# Mutating a minibinder against a Chryseobacterium response regulator

The target was a response regulator from Chryseobacterium.

Target sequence: MSISIAIVEDEKNYNNALKKVIDYQTDMKVIAQFFDGNTALKNLYDLSPDVVMMDIQLQDMLGIDIIEKLRKGLPQTQFIMCTSFENDEMIFNSLKAGAMGYLIKGESMDKILSSIRDVYNGGAPMSFSIARRVLSHFERNTIEIKEFEELTKRETEIVEL

Starting binder: SAEELLELADRYLAQARRSGSDPAARRQILRKLRRLFNRVERRGVDPATQQEIVERVMRVLLIFIRAMQQ

Modelled complex:
Amino acid sequence: MSISIAIVEDEKNYNNALKKVIDYQTDMKVIAQFFDGNTALKNLYDLSPDVVMMDIQLQDMLGIDIIEKLRKGLPQTQFIMCTSFENDEMIFNSLKAGAMGYLIKGESMDKILSSIRDVYNGGAPMSFSIARRVLSHFERNTIEIKEFEELTKRETEIVEL
Amino acid sequence: SAEELLELADRYLAQARRSGSDPAARRQILRKLRRLFNRVERRGVDPATQQEIVERVMRVLLIFIRAMQQ
Repeated sequence: MSISIAIVEDEKNYNNALKKVIDYQTDMKVIAQFFDGNTALKNLYDLSPDVVMMDIQLQDMLGIDIIEKLRKGLPQTQFIMCTSFENDEMIFNSLKAGAMGYLIKGESMDKILSSIRDVYNGGAPMSFSIARRVLSHFERNTIEIKEFEELTKRETEIVEL
Repeated sequence: SAEELLELADRYLAQARRSGSDPAARRQILRKLRRLFNRVERRGVDPATQQEIVERVMRVLLIFIRAMQQ
């Protein structure tokens, strides 16, 4: 039994390199390659792959938007973001959309392969540095929410005289 | 040790599953995760164990994301 993988990546050389490395493995196989978001949107639902390797910035749309549109209809499919760039907000929004992992394109192919296996088994692969950034983003947002809630409560108490 | 740090990560994941809907518990757990990552970075943990710790932490954060979207 092989892990079925779809790749969504508009950079042709990288998309093809991923396919070659993945297809060399005995436990996984690329069943589809997409080079833009629109074709991925049209076809991923019927393919129902086990894992999707998703770039964030595609020429025609954001990969985050694809996940958001498809995740309810693909409850068995796991999404790993694989991208050239890291931005705290995009990383956070990928997780909110339902991505289970976040990889930078400079990662070794061994790390990418292990991440596919991890997410297939229910893991959430990402680098320590990215995970630290996600955690810091959470802390800032949680602290800001508390400060706003305390101010609003004080304002309400003033009005209730 | 690296094994002790992983055990902490497992403990925090269990806490998040039990109380992740409570904002005060979420804030407390987030502080514990920050301290855990500081210890992992300072101590220098083997890559395999580091990856397991990161996995537990990310599962905690996914629990919190779901709770905050409700």

All structures and binding changes described here were computed predictions, not laboratory measurements.

## Phe37Glu/Glu41Met

Phe37Glu/Glu41Met gave a large predicted loss against the starting design. On binder helix 2, Phe37 had rested against the target's Phe128, Ala131, Arg132 and Leu135 (all numbers above 70 belong to the target). Glu37 formed a salt bridge to Arg132 but left Ala131 and Leu135, Met41 lost Glu41's bridge to that arginine, and the binder shifted. Relocating the charge apparently could not replace the hydrophobic contact.

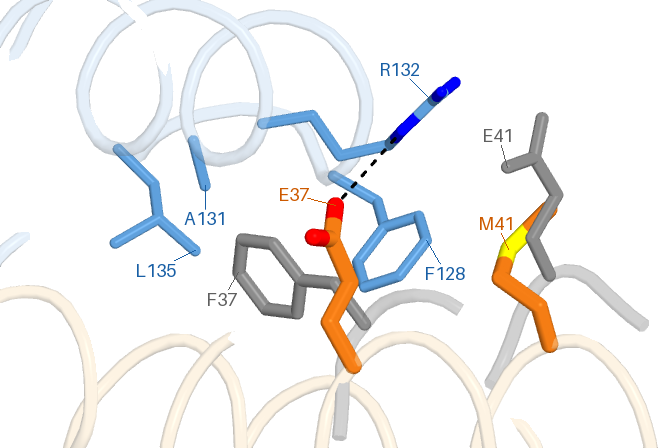
Phe37Glu/Glu41Met, with old side chains gray, new ones orange, and target Phe128, Ala131, Arg132 and Leu135 blue. Each close-up shows one of several predicted models, with close polar atoms joined by dashes; the description keeps to bonds found in a majority of the models.

## Gln50Tyr/Leu61Trp/Leu62Met

For Gln50Tyr/Leu61Trp/Leu62Met, the predicted loss was large. Along binder helix 3, Gln50 had contacted Phe128, Leu61 had met Val134, Leu135 and Phe138, and Leu62 had touched Leu95 and Met100. The mutant could not be placed reliably, so no new contacts explained the result.

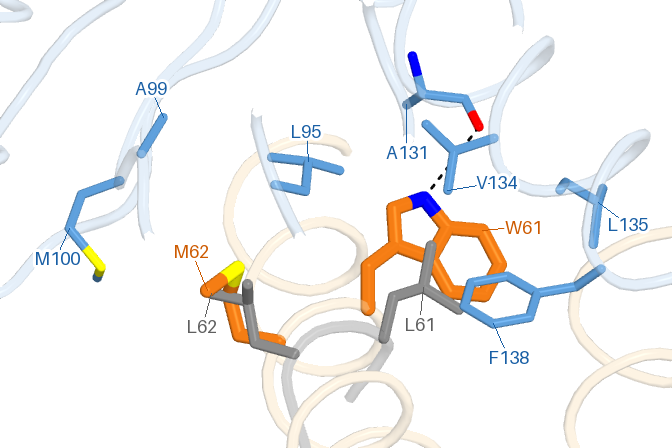
Leu61Trp/Leu62Met near target Leu95, Met100, Val134, Leu135 and Phe138.

## Glu55Ser/Leu62Lys

Glu55Ser/Leu62Lys brought a predicted gain and became the best design so far. Ser55 kept the contact with Gly123 and added a hydrogen bond to the Ala124 backbone, which binder Gln51 now bonded too. Lys62 left Leu95 but stayed against Met100 and hydrogen-bonded to the Gly98 backbone. Satisfying these backbone groups may have helped, though neither mutation was tested alone.

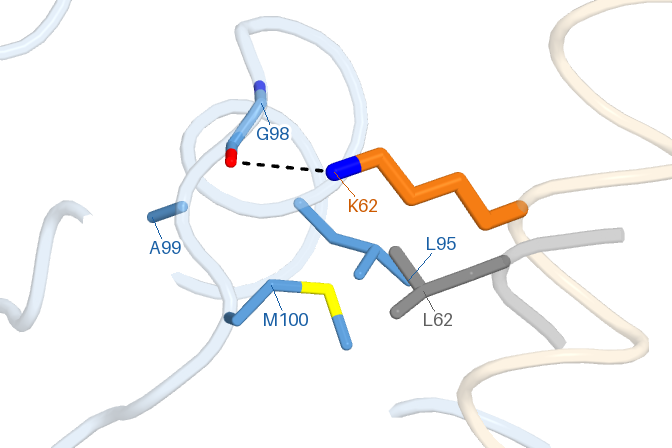
Leu62Lys beside target Leu95, Gly98, Ala99 and Met100.

## Phe37Glu/Gln69Asp

A large predicted loss followed Phe37Glu/Gln69Asp. Glu37 gave up Ala131, this time without forming a salt bridge, while position 69 only grazed the target before and after. A carboxylate beside the greasy Phe128 and Leu135 seemed the likelier cause.

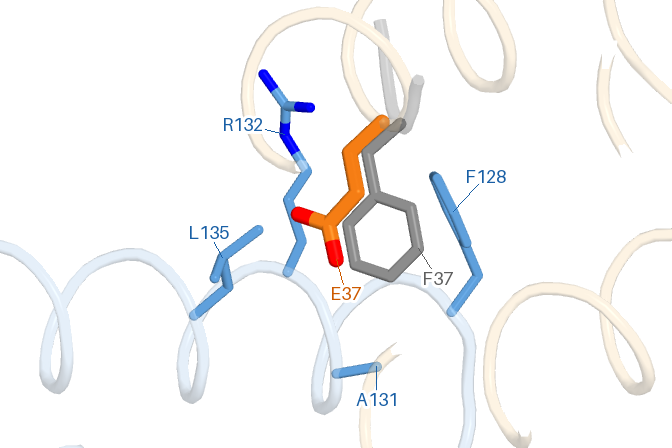
Phe37Glu among target Phe128, Ala131, Arg132 and Leu135.

## Phe37Leu

Phe37Leu alone produced a predicted loss. Leucine retained Phe128, Arg132 and Leu135 but no longer reached Ala131, and binder Ser55 lost its bond to Ala124. Hydrophobicity was apparently not enough without the ring's size and flat face.

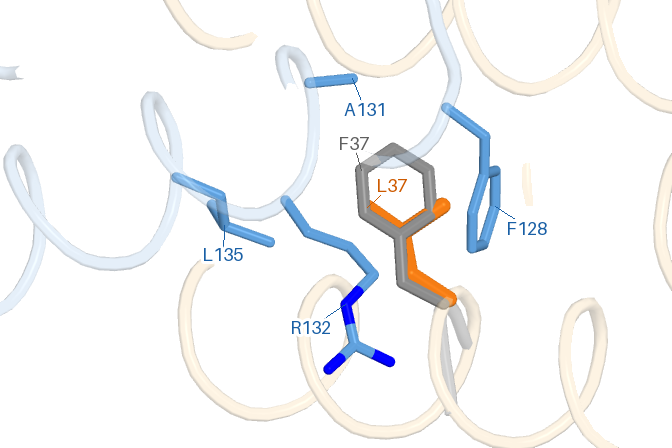
Phe37Leu near target Phe128, Ala131 and Leu135, with the old binder superposed on the new pose.

## Arg31His/Arg34Asn

Arg31His/Arg34Asn left predicted binding essentially unchanged and was not kept. Position 31 only brushed Glu139 either way. Asn34 replaced arginine's salt bridge to Glu139 with a hydrogen bond and picked up Leu135, perhaps an even trade.

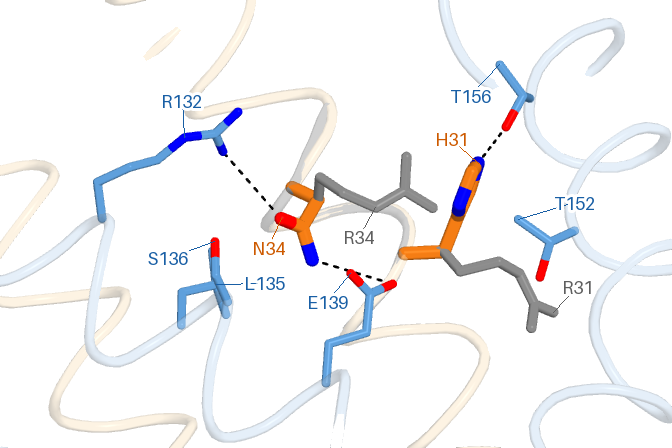
Arg31His/Arg34Asn near target Leu135, Ser136 and Glu139, with the old binder superposed on the new pose.

## Phe37Gln

With Phe37Gln came a large predicted loss. Like leucine, glutamine kept the ring's other neighbours but missed Ala131, and a backbone hydrogen bond with Arg132 did not compensate. Its poorer showing suggested that polarity cost something beyond the missing ring.

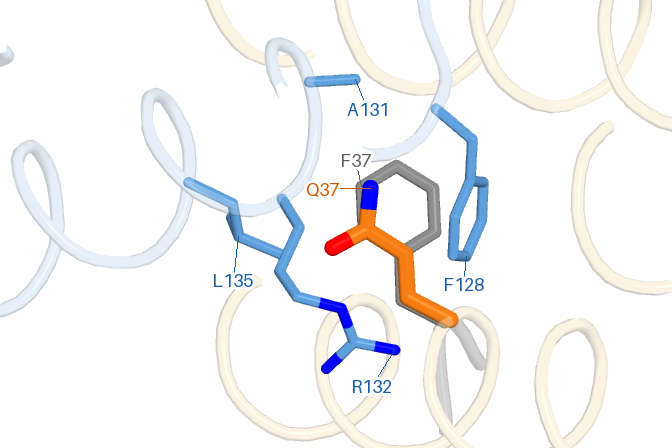
Phe37Gln among target Phe128, Ala131, Arg132 and Leu135.

## Arg59Leu/Leu61Phe/Lys62Ile

Arg59Leu/Leu61Phe/Lys62Ile yielded a predicted gain, and all three mutations joined the best design so far. Leu61 had been touching Leu95, Leu135 and Phe138. Phe61 left Leu95 but added Met126, Ala131 and Val134, spanning a broad nonpolar patch. Leu59 exchanged a hydrogen bond to the Gly122 backbone for contact with Ala124, and Ile62 dropped the Gly98 bond while keeping Met100. Fuller hydrophobic packing plausibly outweighed the lost bonds, although the individual contributions could not be separated.

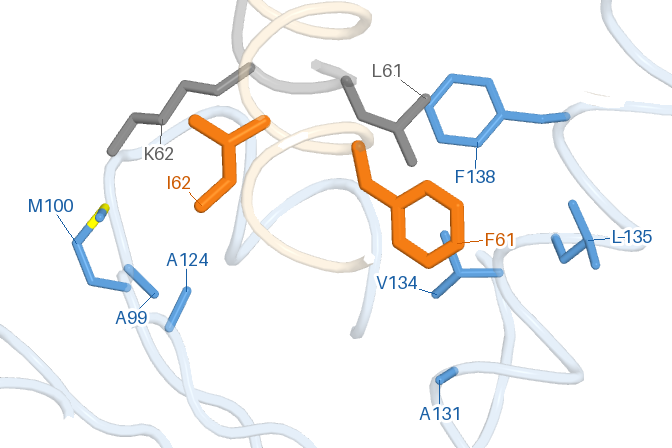
Leu61Phe/Lys62Ile with target Met100, Ala131, Val134, Leu135 and Phe138.

## Arg34Ile/Ser55Asn

The Arg34Ile/Ser55Asn mutant showed a predicted loss. Ser55 by now hydrogen-bonded to both Asp118 and the Ala124 backbone, and asparagine preserved both bonds. Ile34 still touched Glu139 but gave up arginine's salt bridge to it, the hydrogen bond to Ser136 and the Leu135 contact, making position 34 the stronger suspect.

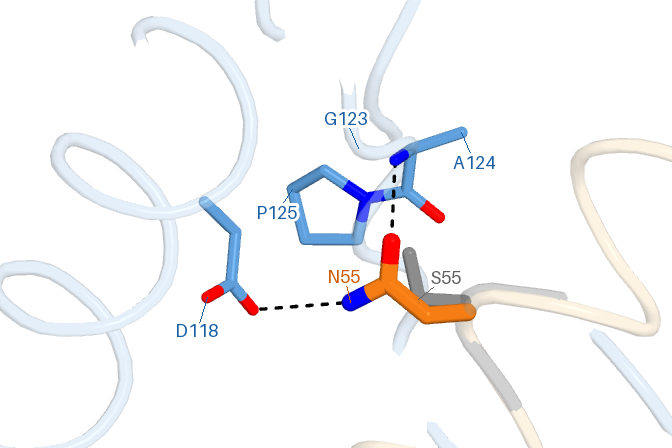
Ser55Asn beside target Asp118, Gly123, Ala124 and Pro125.

## Leu33Lys/Arg34Glu/Ser55Ala

Leu33Lys/Arg34Glu/Ser55Ala led to a large predicted loss. No dependable binding geometry emerged, leaving only the old contacts as clues. Leu33 had merely skimmed Leu135, but Glu34 might have repelled Glu139, and alanine lacked the hydroxyl for serine's bonds to Asp118 and Ala124.

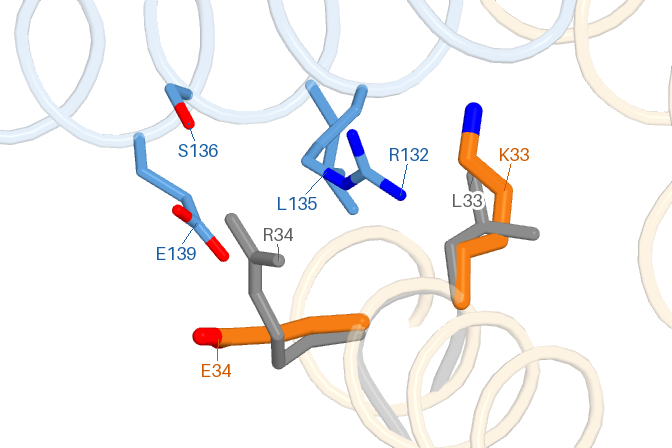
Leu33Lys/Arg34Glu superposed on the earlier design's pose, near target Leu135, Ser136 and Glu139.

## Ser55Thr/Ile65Leu

Ser55Thr/Ile65Leu resulted in a large predicted loss. Leu65 kept isoleucine's partners, Phe92, Leu95, Lys96 and Phe138. Thr55, however, lost the hydrogen bonds to Asp118 and Ala124, and binder Gln51 lost its bonding to Ser114. Threonine's extra methyl may have misdirected the hydroxyl, though a poorer fit at 65 remained possible.

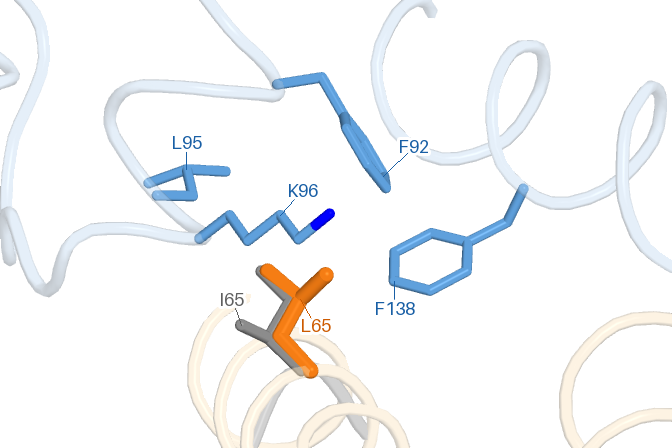
Ile65Leu near target Phe92, Leu95, Lys96 and Phe138, with the old binder superposed on the new pose.

## Met58Gly

Met58Gly gave a predicted gain and entered the best design so far. From the middle of helix 3, methionine had contacted Met100, Gly101, Ala124 and Met126, whereas glycine scarcely reached Ala124 and Met126. The contacts did not explain the gain. Removing bulk may have relieved crowding, despite glycine's usual cost to a helix.

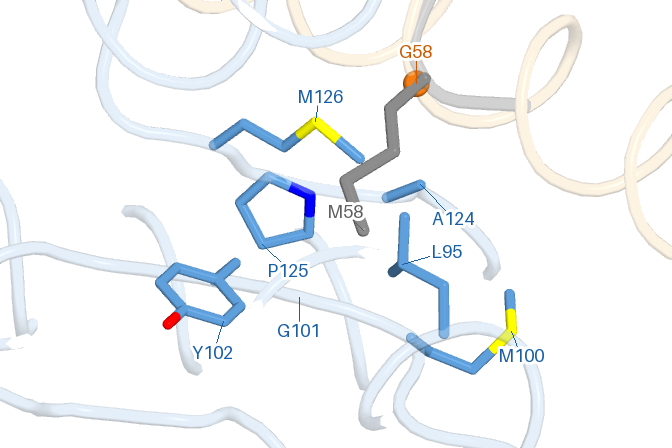
Met58Gly facing target Met100, Gly101, Ala124 and Met126.

## Gln28Arg/Lys32Ser

Predicted binding held about level with Gln28Arg/Lys32Ser, which was set aside. Neither helix 2 position engaged the target consistently, before or after mutation.

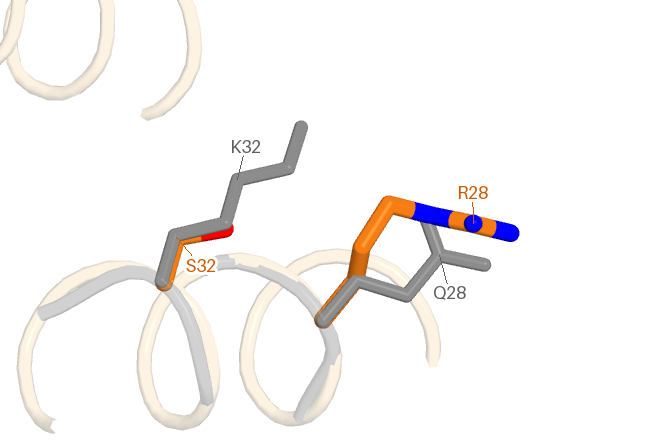
Gln28Arg/Lys32Ser, with no target residue near enough to draw.

## Arg31His/Ser55Met/Gly58Tyr

The outcome of Arg31His/Ser55Met/Gly58Tyr was a large predicted loss. His31 removed a positive charge from near Lys146, and Tyr58 reached Leu95, Met100 and Met126 and bonded to the Ala99 backbone. Yet Met55 forfeited serine's hydrogen bonds, and the binder shifted. Two bulky residues may have displaced helix 3 from a surface it had approached closely.

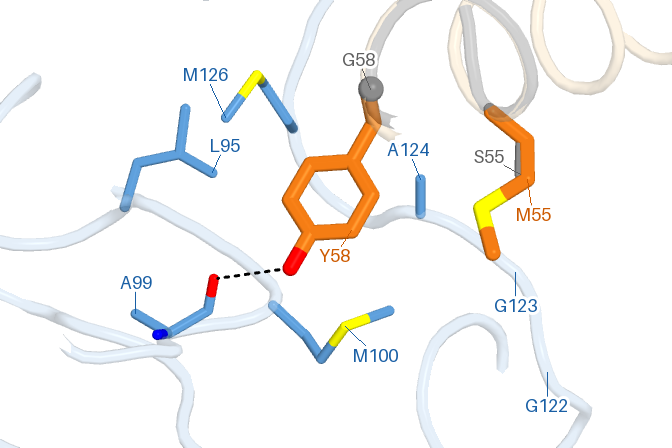
Ser55Met/Gly58Tyr near target Leu95, Ala99, Met100, Ala124 and Met126, with the old binder superposed on the new pose.

## Arg31His/Arg34Tyr/Ile65Leu

A predicted loss accompanied Arg31His/Arg34Tyr/Ile65Leu. His31 gained a hydrogen bond to Glu139, but Tyr34, while still against Leu135 and Glu139, lacked arginine's salt bridge and Ser136 bond. Leu65 and its binder neighbour Phe64 both lost Phe138. Either site could have been responsible, and new contacts from binder Glu4 and Leu5 did not offset the cost.

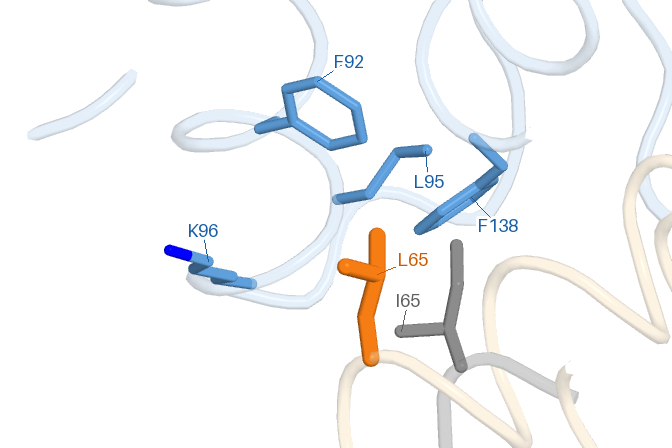
Ile65Leu with target Phe92, Leu95, Lys96 and Phe138.

## Gln28Arg

Gln28Arg made no appreciable difference to predicted binding and was not retained. Like glutamine, arginine found no lasting partner on the target.

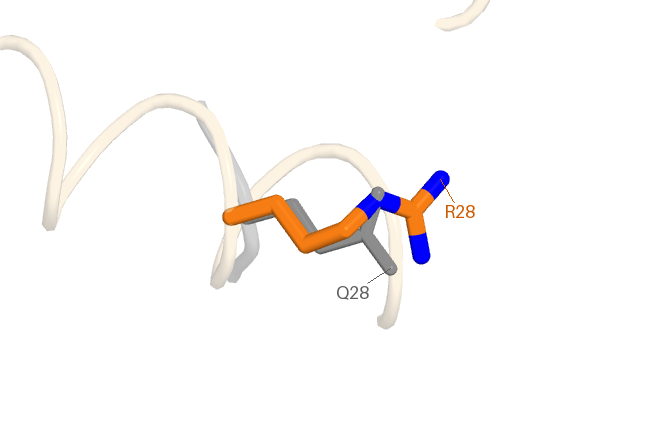
Gln28Arg, with no target residue close enough to show.

## Leu30Phe/Phe37His/Glu41Lys

Leu30Phe/Phe37His/Glu41Lys returned a large predicted loss. Phe30 kept Phe138 and added Leu135 and Glu139, while binder Arg34 lost Leu135 and Ser136. His37 bonded to the Phe128 backbone but missed Ala131, and Lys41 put a positive charge beside Arg132 in place of a salt bridge. The smaller, more polar ring and the repulsion could both have contributed.

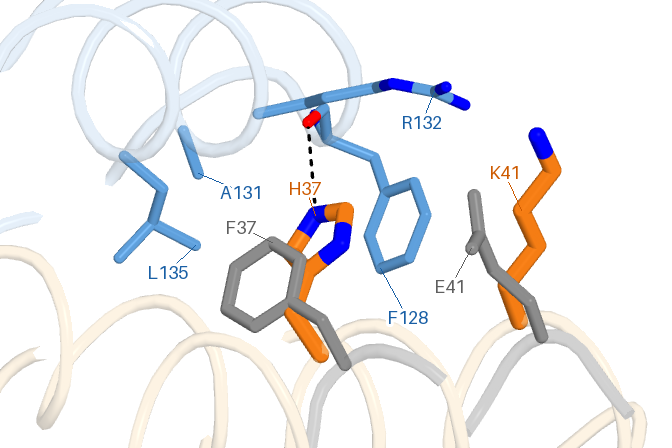
Phe37His/Glu41Lys among target Phe128, Ala131, Arg132 and Leu135.

## Glu55Ser/Met58Gly/Arg59Leu/Leu61Phe/Leu62Ile

The best design overall differed from the start by these five mutations, all on helix 3. It showed a large predicted gain over the starting binder, with a confidently modelled interface.

Final binder: SAEELLELADRYLAQARRSGSDPAARRQILRKLRRLFNRVERRGVDPATQQEIVSRVGLVFIIFIRAMQQ

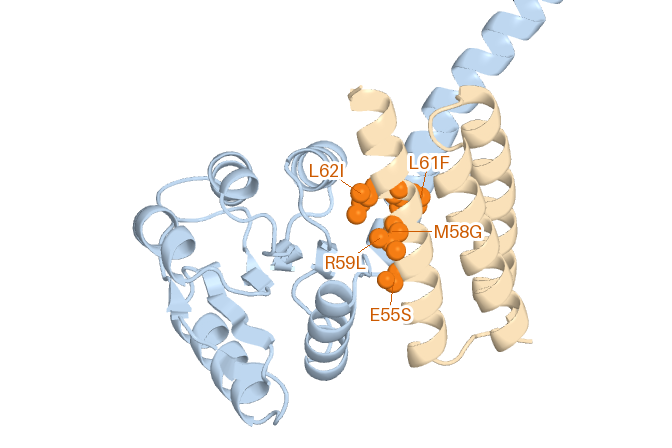
The final complex, with the target pale blue, the binder pale orange and the side chains changed from the start as orange spheres.

On binder helix 2, the predictions favored phenylalanine at 37, the only residue tried there that reached target Ala131 as well as Phe128 and Leu135. Complementary charges flanked it, Glu41 facing Arg132 and Arg34 facing Glu139, though a mutant with hydrogen-bonding asparagine at 34 was tolerated. Positions 28 and 32 appeared to matter little.

On helix 3, they favored a small hydrogen-bonding residue at 55 for Asp118 and the Ala124 backbone, and minimal bulk at 58. Further along, the preferred combination was hydrophobic: Leu59 against Gly123 and Ala124, Phe61 across the patch from Met126 to Phe138, Ile62 on Met100, and Ile65 among Phe92, Leu95 and Phe138.

The clearest thing to avoid was a smaller or polar residue at 37. Less certainly, because the mutations came in groups, the predictions also disfavored charge reversal at 34 or 41, losing the hydrogen bonds at 55, tyrosine at 58 and leucine at 65.